# Substitutions in a nanobody modelled against a DsrE/DsrF-like protein

Target, a DsrE/DsrF-like family protein from Psittacicella: MKLFIFRHSALSFQIQENLLRLEVYIQSLIASGQEPKEKVLVFVENLALPLVINQNVLEFSHQVRLVALKFQELIRKYNIEMICCSRSLLEWGYATEWVVLPEDKIGVHDLFNSEKYNIEQIFV

Starting binder, a 125-residue nanobody (VHH): EVQLVESGGGLVEAGGSLRLSCVASGLTSSLKIMAWFRQVPGQEREFVSHIALKSGATYYADSVKGRFTISRDNAKNAMYLQMNELKPDDTAVYYCAAVRNLGGPLLEESGYDFWGQGTQVTVSS

Predicted structure:
């Protein structure tokens, strides 16, 4: 699988670049007849936490909200596995109940040593 | 701009209760979160609790969870902190804070744009 880590501000060039890499890779998988859900893992931490927060609970700026909704739609559309860092939530003062993910997708994961994911490449 | 005024501090015996109030005035309609911080002289401000003004969703520091309750009244542009089971360690100046543009760390001073002048809470043993 390819791992996409989102850790920069939702308005940063780094987030825009990484989101573009994710979109391009998903389209290349579809064009080759592969399932994105089997090839892509997403991890969200630190400054990127607004991307996974329920926008009805916390109202971010319009620009941040647009990026977050686009990101969440991409994940949902292709059934991409996404994990939210629980340590980041604690350090930033966001409740786990505010995250748009089920509880078993919120945690600290050893993504590099996990036999479950078999990570081939990492994008940040 | 935005001005925050705290009230309700005072002297209370350990195990007692106090209710703090913070009233916001000025350009308040775009505020997103209000918070309580506290400070002991010679230390940095410590996060206590925050509340999302639109949804009412709350968050608490572990040291106050179960004893303190944050609330708001949007019609009055006010936020409250009900403090129960007070301990001498709760003695501090309590500050009201608010943020309009979310994006910073909500557990730190830098996450907030506006600050009140503080109200003293003293808990005697």
């Amino acid at each position: 699988m390819k791992l996409f880590i989102f850790r920069h501000s939702a308005l940063s060039f780094q987030i825009q670049e990484n989101l573009l890499r994710l979109e391009v890779y998903i389209q290349s998988l579809i064009a080759s007849g592969q399932e994105p859900k089997e090839k892509v893992l997403v991890f969200v931490e630190n400054l990127a936490l607004p991307l996974v927060i329920n926008q009805n609970v916390l109202e971010f700026s319009h620009q941040v909200r647009l990026v977050a909704l686009k990101f969440q739609e991409l994940i949902r559309k292709y059934n991409i596995e996404m994990i939210c860092c629980s340590r980041s939530l604690l350090e930033w003062g966001y409740a786990t109940e505010w995250v748009v993910l089920p509880e078993d997708k919120i945690g600290v994961h050893d993504l590099f040593n996990s036999e479950k994911y078999n990570i081939e490449q990492i994008f940040v | 701009e935005v001005q925050l005024v705290e009230s309700g501090g005072g002297l209370v015996e350990a195990g007692g209760s106090l209710r703090l109030s913070c009233v916001a005035s000025g350009l308040t309609s775009s505020l997103k979160i209000m918070a309580w911080f506290r400070q002991v002289p010679g230390q940095e401000r410590e996060f206590v609790s925050h509340i999302a003004l639109k949804s009412g969703a709350t968050y608490y520091a572990d040291s106050v969870k179960g004893r303190f309750t944050i609330s708001r009244d949007n019609a009055k542009n006010a936020m409250y902190l009900q403090m129960n089971e007070l301990k001498p360690d709760d003695t501090a100046v309590y500050y009201c804070a608010a943020v309009r543009n979310l994006g910073g760390p909500l557990l730190e001073e830098s996450g907030y744009d506006f600050w009140g002048q503080g109200t003293q809470v003293t808990v005697s043993s």

The site centres on two stretches of the target, Val57 to Phe60 and Trp92 to Trp98. At the first, binder Lys32 and Lys54 form salt bridges with target Glu59, while binder Ile33, Ser55 and Leu102 contact the neighbouring hydrophobic residues. At the second, binder His50 and Leu106 hydrogen-bond to the target backbone, and binder Ala57, Tyr59 and Leu107 supply packing.

All structures and outcomes described here are computed, and none has been measured experimentally. Numbering runs sequentially along each chain, without an antibody scheme. Every substitution is in the binder, and each variant is built on and compared with the current lead, initially the starting design.

## 1. Gly104→Trp

With Gly104→Trp in CDR3, predicted binding is stronger, and the variant becomes the current lead. Glycine lies at the fringe of target Trp92 and Tyr94, and the much larger tryptophan only grazes Trp92. These contacts do not explain the gain, although replacing glycine may restrict the loop's flexibility.

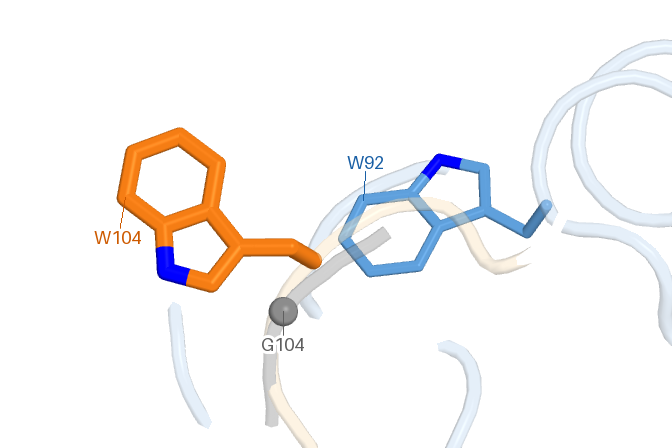
Gly104→Trp beside target Trp92, with the old side chain in gray, the new one in orange and target residues in blue. Dashes in these pictures mark polar contacts in a single prediction; only those that persist from model to model count as bonds in the text.

## 2. Ser55→Thr

Ser55→Thr in CDR2 underperforms by a wide margin in silico and is not kept. Serine packs against target Val57 and hydrogen-bonds to its backbone, whereas the variant cannot be placed on the target with confidence. Threonine retains the hydroxyl and adds a methyl group, so the cause is not obvious.

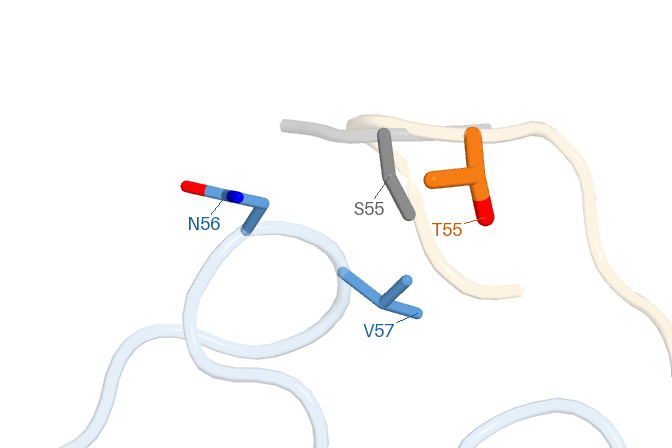
Ser55→Thr with target Asn56 and Val57.

## 3. Ala52→Val and Gly103→Phe

Together, Ala52→Val in CDR2 and Gly103→Phe in CDR3 strengthen predicted binding, and both carry forward. Alanine scarcely reaches target Val57 and Leu58, but valine packs against Leu58 and Trp98, plausibly filling a hydrophobic gap. Position 103 stays peripheral, with glycine brushing target Leu47 and Trp92 and phenylalanine only Trp92. Binder Lys32 also gains a hydrogen bond to the backbone of target Glu59. Valine offers the more visible explanation, but neither substitution is tested alone.

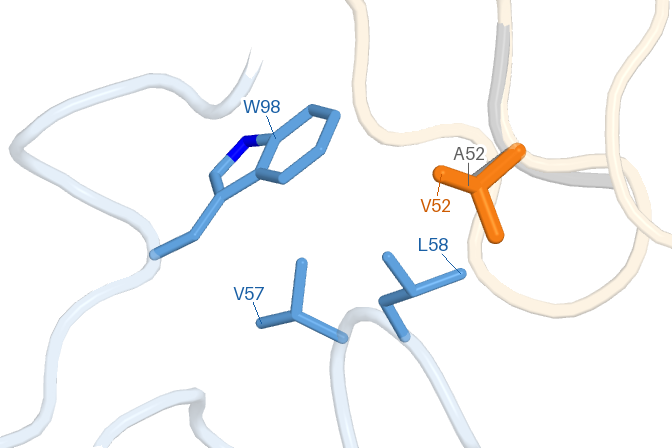
Ala52→Val with target Val57, Leu58 and Trp98.

## 4. Tyr59→Phe and Leu102→Met

The variant combining Tyr59→Phe in CDR2 with Leu102→Met in CDR3 outperforms the current lead in silico and replaces it. Phenylalanine keeps tyrosine's packing against target Gly93, Tyr94 and Ala95, and methionine keeps leucine's against target Leu58 and Phe60. Binder Leu107 loses its packing on target Gly93. The contacts leave the gain unexplained, though shedding a hydroxyl or adding a flexible hydrophobic chain could improve the fit.

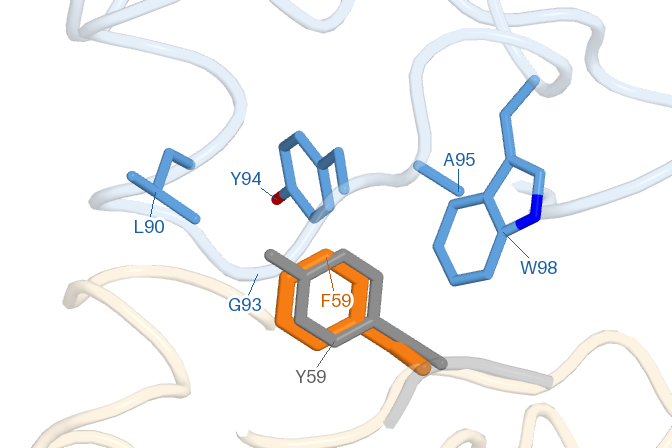
Tyr59→Phe with target Leu90, Gly93, Tyr94, Ala95 and Trp98.

## 5. Phe59→Tyr and Pro105→Glu

Predicted binding is far weaker with Phe59→Tyr and Pro105→Glu, so the current lead stands. In the lead, Phe59 covers target Gly93 to Ala95 and CDR3 Pro105 rests against target Trp92, but the variant has no reliable binding mode. Because earlier leads accommodate Tyr59, suspicion falls on Glu105, which replaces a rigid nonpolar ring with a flexible, charged chain.

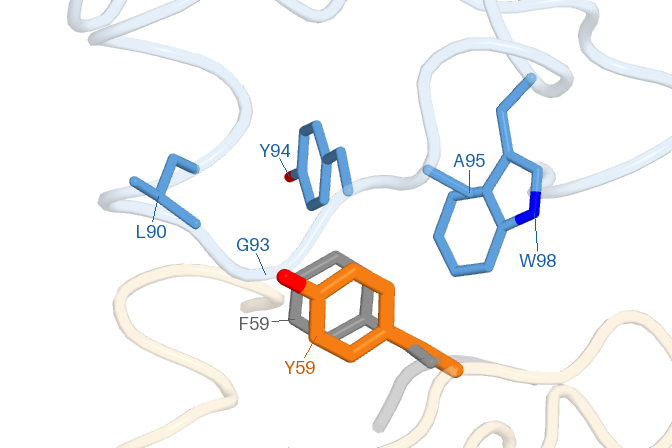
Phe59→Tyr with target Leu90, Gly93, Tyr94, Ala95 and Trp98.

## 6. Lys32→Asn, Ser55→Thr, Thr58→Tyr and Pro105→Gly

Combining Lys32→Asn, Ser55→Thr, Thr58→Tyr and Pro105→Gly sharply weakens predicted binding, and none is adopted. In the lead, Lys32 in CDR1 and Ser55 hydrogen-bond to the backbone of target Glu59 and Val57, respectively. Binder Thr58 skirts target Ala95 and Trp98, and Pro105 packs against target Trp92. The variant's placement is uncertain, and the loss cannot be assigned to any one substitution.

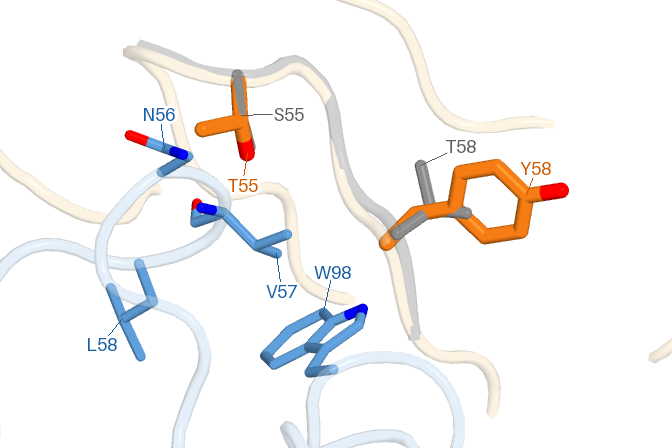
Ser55→Thr and Thr58→Tyr, laid onto the earlier design's pose, with target Asn56, Val57, Leu58 and Trp98.

## 7. Thr58→Ile

Thr58→Ile in CDR2 leaves predicted binding essentially unchanged, and the current lead keeps threonine. Threonine makes glancing contact with target Ala95 and Trp98, and isoleucine with Trp98 alone. The position seems too peripheral for this added hydrophobicity to matter.

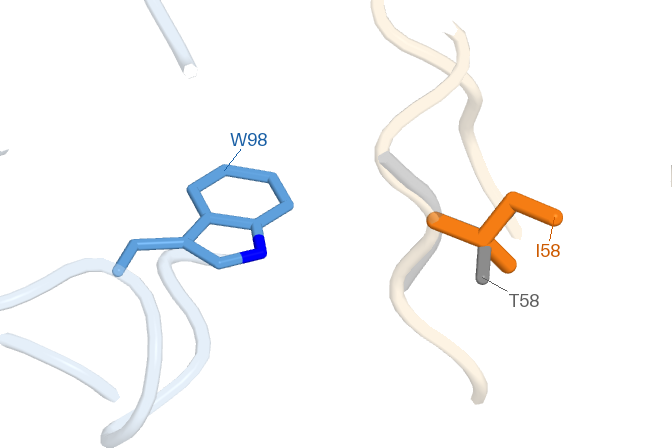
Thr58→Ile beside target Trp98.

## 8. Phe59→Met and Met102→Tyr

With Phe59→Met and Met102→Tyr, the variant greatly underperforms in silico and is set aside. Met59 still packs against target Gly93, Tyr94 and Ala95. Tyr102 retains the packing on target Leu58 and Phe60 and adds a hydrogen bond to the Glu59 backbone, while binder Lys32 loses its own bond to that backbone. Tyrosine may displace the lysine, or methionine may cover its patch less well than a flat ring does.

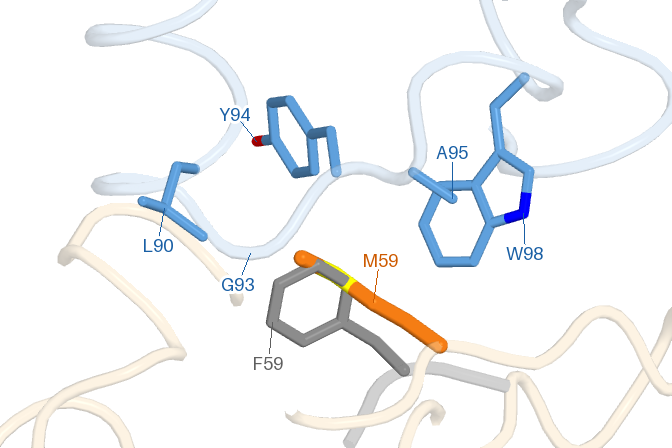
Phe59→Met with target Leu90, Gly93, Tyr94, Ala95 and Trp98.

## 9. Phe59→Ile and Pro105→Glu

Phe59→Ile paired with Pro105→Glu gives much weaker predicted binding, leaving the current lead in place. The lead's packing against target Gly93 to Ala95 and Trp92 gives way to an unresolved binding mode. Glu105 is shared with variant 5, which points toward it, but branched isoleucine may also be a poor substitute for the ring at position 59.

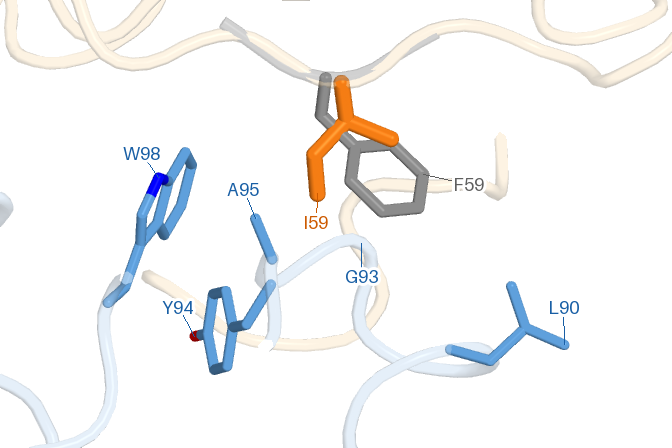
Phe59→Ile, laid onto the earlier design's pose, with target Leu90, Gly93, Tyr94, Ala95 and Trp98.

## 10. Ser55→Thr, Asn101→Ser, Glu108→Ser and Ser110→Glu

Ser55→Thr, together with Asn101→Ser, Glu108→Ser and Ser110→Glu in CDR3, makes predicted binding stronger, and all four enter the current lead. Thr55 reproduces serine's packing and hydrogen bond at target Val57. The three CDR3 positions have no persistent target contact before or after, yet nearby Pro105 now packs against target Glu91 and binder Leu106 forms a backbone-to-backbone hydrogen bond with it.

The substitutions may act indirectly by resettling the loop, although their contributions cannot be separated. Thr55 is accommodated here despite the large loss in variant 2, so its effect appears to depend on the surrounding sequence.

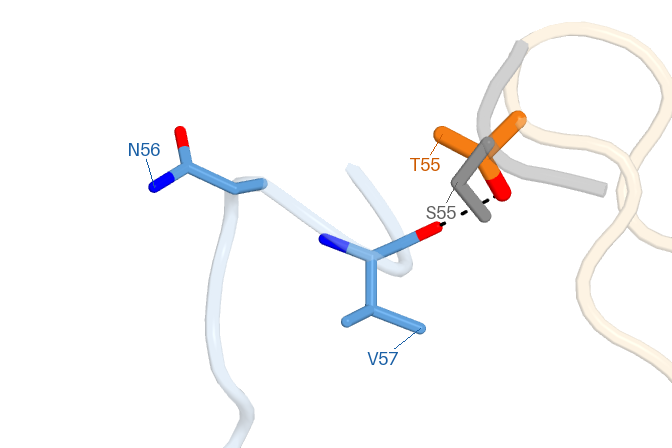
Ser55→Thr with target Asn56 and Val57.

## 11. Pro105→Asn

On its own, Pro105→Asn weakens predicted binding severely and is discarded. Proline packs against target Glu91 and Trp92, while the asparagine variant finds no dependable position on the target. This isolates position 105 as sensitive, perhaps because proline provides both a nonpolar surface and a constrained backbone.

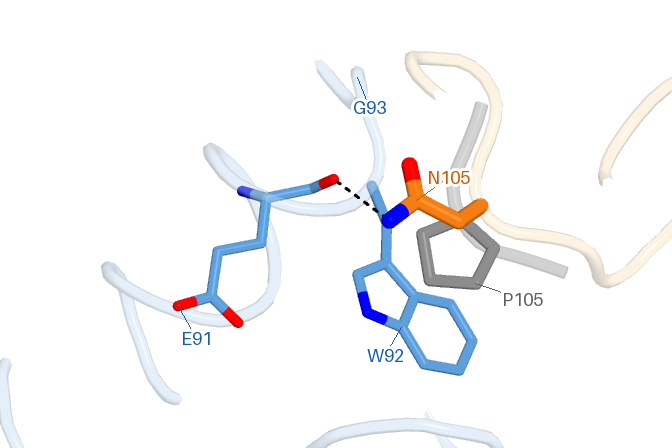
Pro105→Asn with target Glu91, Trp92 and Gly93.

## 12. Pro105→Ile

Pro105→Ile substantially underperforms the current lead in silico, and proline stays. No confident complex emerges to show whether isoleucine could take over the packing against target Glu91 and Trp92. Since a nonpolar replacement fares poorly too, proline's shape and backbone constraint probably matter more than hydrophobicity alone.

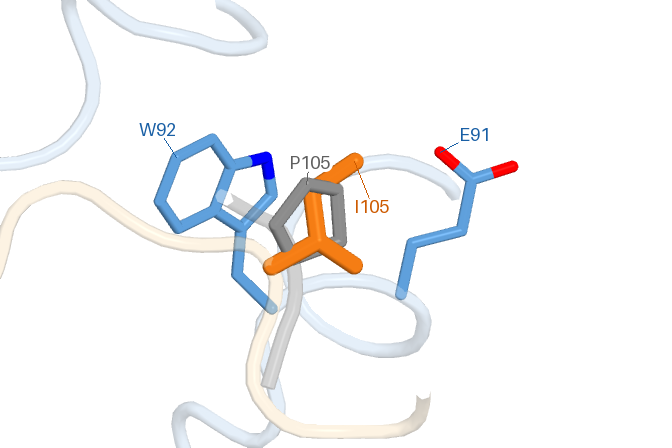
Pro105→Ile, laid onto the earlier design's pose, with target Glu91 and Trp92.

## 13. His50→Ala, Pro105→Glu, Leu106→Val and Leu107→Tyr

For His50→Ala, Pro105→Glu, Leu106→Val and Leu107→Tyr combined, predicted binding is far weaker, and the current lead is retained. In the lead, His50 in CDR2 packs against target Gly93 and hydrogen-bonds to its backbone, which alanine's side chain cannot do. Binder Leu106 and Leu107 both form backbone hydrogen bonds with target Glu91, and Leu107 packs against Leu90 and Glu91. The variant has no trustworthy placement. Losing Pro105 could suffice to explain this, so the other substitutions cannot be judged individually.

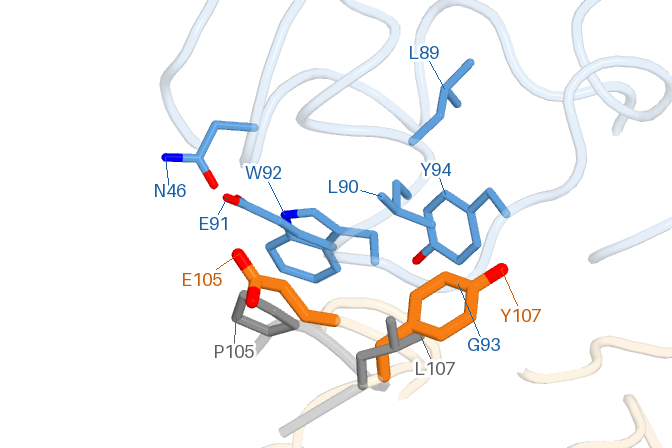
Leu107→Tyr and Pro105→Glu, laid onto the earlier design's pose, with target Asn46 and Leu89 through Tyr94.

## 14. Phe59→Leu and Met102→Tyr

Phe59→Leu with Met102→Tyr causes a large drop in predicted binding, and neither carries forward. Leu59 packs against target Gly93 and Ala95 but no longer Tyr94. As in variant 8, Tyr102 keeps the contacts with target Leu58 and Phe60 and hydrogen-bonds to the Glu59 backbone, while binder Lys32 loses that bond. Binder Ile33 also loses its packing on target Leu58, and Pro105 its packing on target Glu91. Tyrosine may crowd its neighbours, but both variants also remove the ring at position 59, so the causes remain entangled.

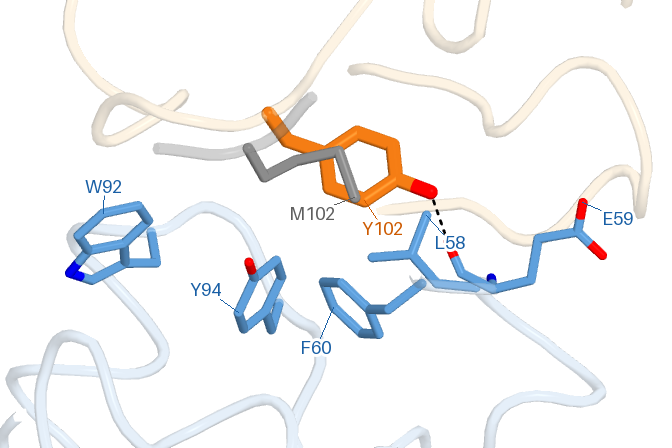
Met102→Tyr with target Leu58, Glu59, Phe60, Trp92 and Tyr94.

## 15. Ile33→Tyr and Pro105→Phe

The variant bearing Ile33→Tyr and Pro105→Phe heavily underperforms in silico and is not adopted. In the lead, Ile33 in CDR1 packs against target Leu58, and Pro105 against target Glu91 and Trp92. With bulky aromatics at both positions, the binding mode is uncertain. The result fits the other proline replacements and says little about Tyr33 itself.

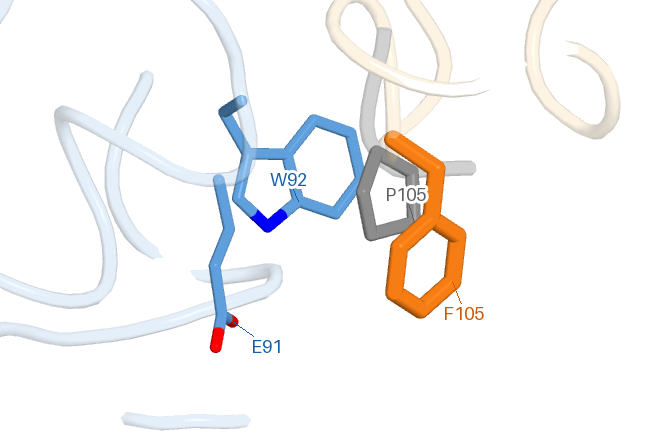
Pro105→Phe, laid onto the earlier design's pose, with target Glu91 and Trp92.

## Final design

Variant 10 is the best design overall, with a confidently modelled interface and much stronger predicted binding than the start. It carries Ala52→Val, Ser55→Thr, Tyr59→Phe, Asn101→Ser, Leu102→Met, Gly103→Phe, Gly104→Trp, Glu108→Ser and Ser110→Glu.

Final sequence: EVQLVESGGGLVEAGGSLRLSCVASGLTSSLKIMAWFRQVPGQEREFVSHIVLKTGATFYADSVKGRFTISRDNAKNAMYLQMNELKPDDTAVYYCAAVRSMFWPLLSEEGYDFWGQGTQVTVSS

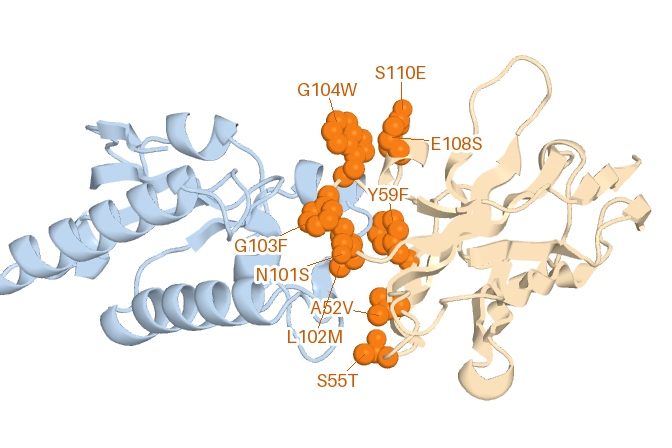
The final complex, with the target in pale blue, the binder in pale orange and side chains that differ from the start as orange spheres.

## What the predictions favor

The predictions favor hydrophobic packing framed by hydrogen bonds to the target backbone. Binder Ile33, Val52 and Met102 gather around target Leu58, with Met102 extending to Phe60, and binder Val52 and Ala57 meet target Trp98. Lysines at binder positions 32 and 54 engage the backbone and the charge of target Glu59, respectively. A small hydroxyl side chain at position 55 bonds to target Val57, with the choice of serine or threonine depending on context.

Along target Leu90 to Ala95, the favored arrangement is histidine at binder position 50, an aromatic ring at 59, preferably phenylalanine, and proline at 105 followed by two leucines whose backbones pair with target Glu91. Changes with little direct contact, such as Trp104, can also improve predicted binding.

Above all, the predictions argue against replacing Pro105, since every variant lacking it loses a reliable binding mode. They also disfavor Tyr102 combined with a non-aromatic residue at position 59, where a new hydrogen bond comes with the loss of an existing one and much weaker predicted binding.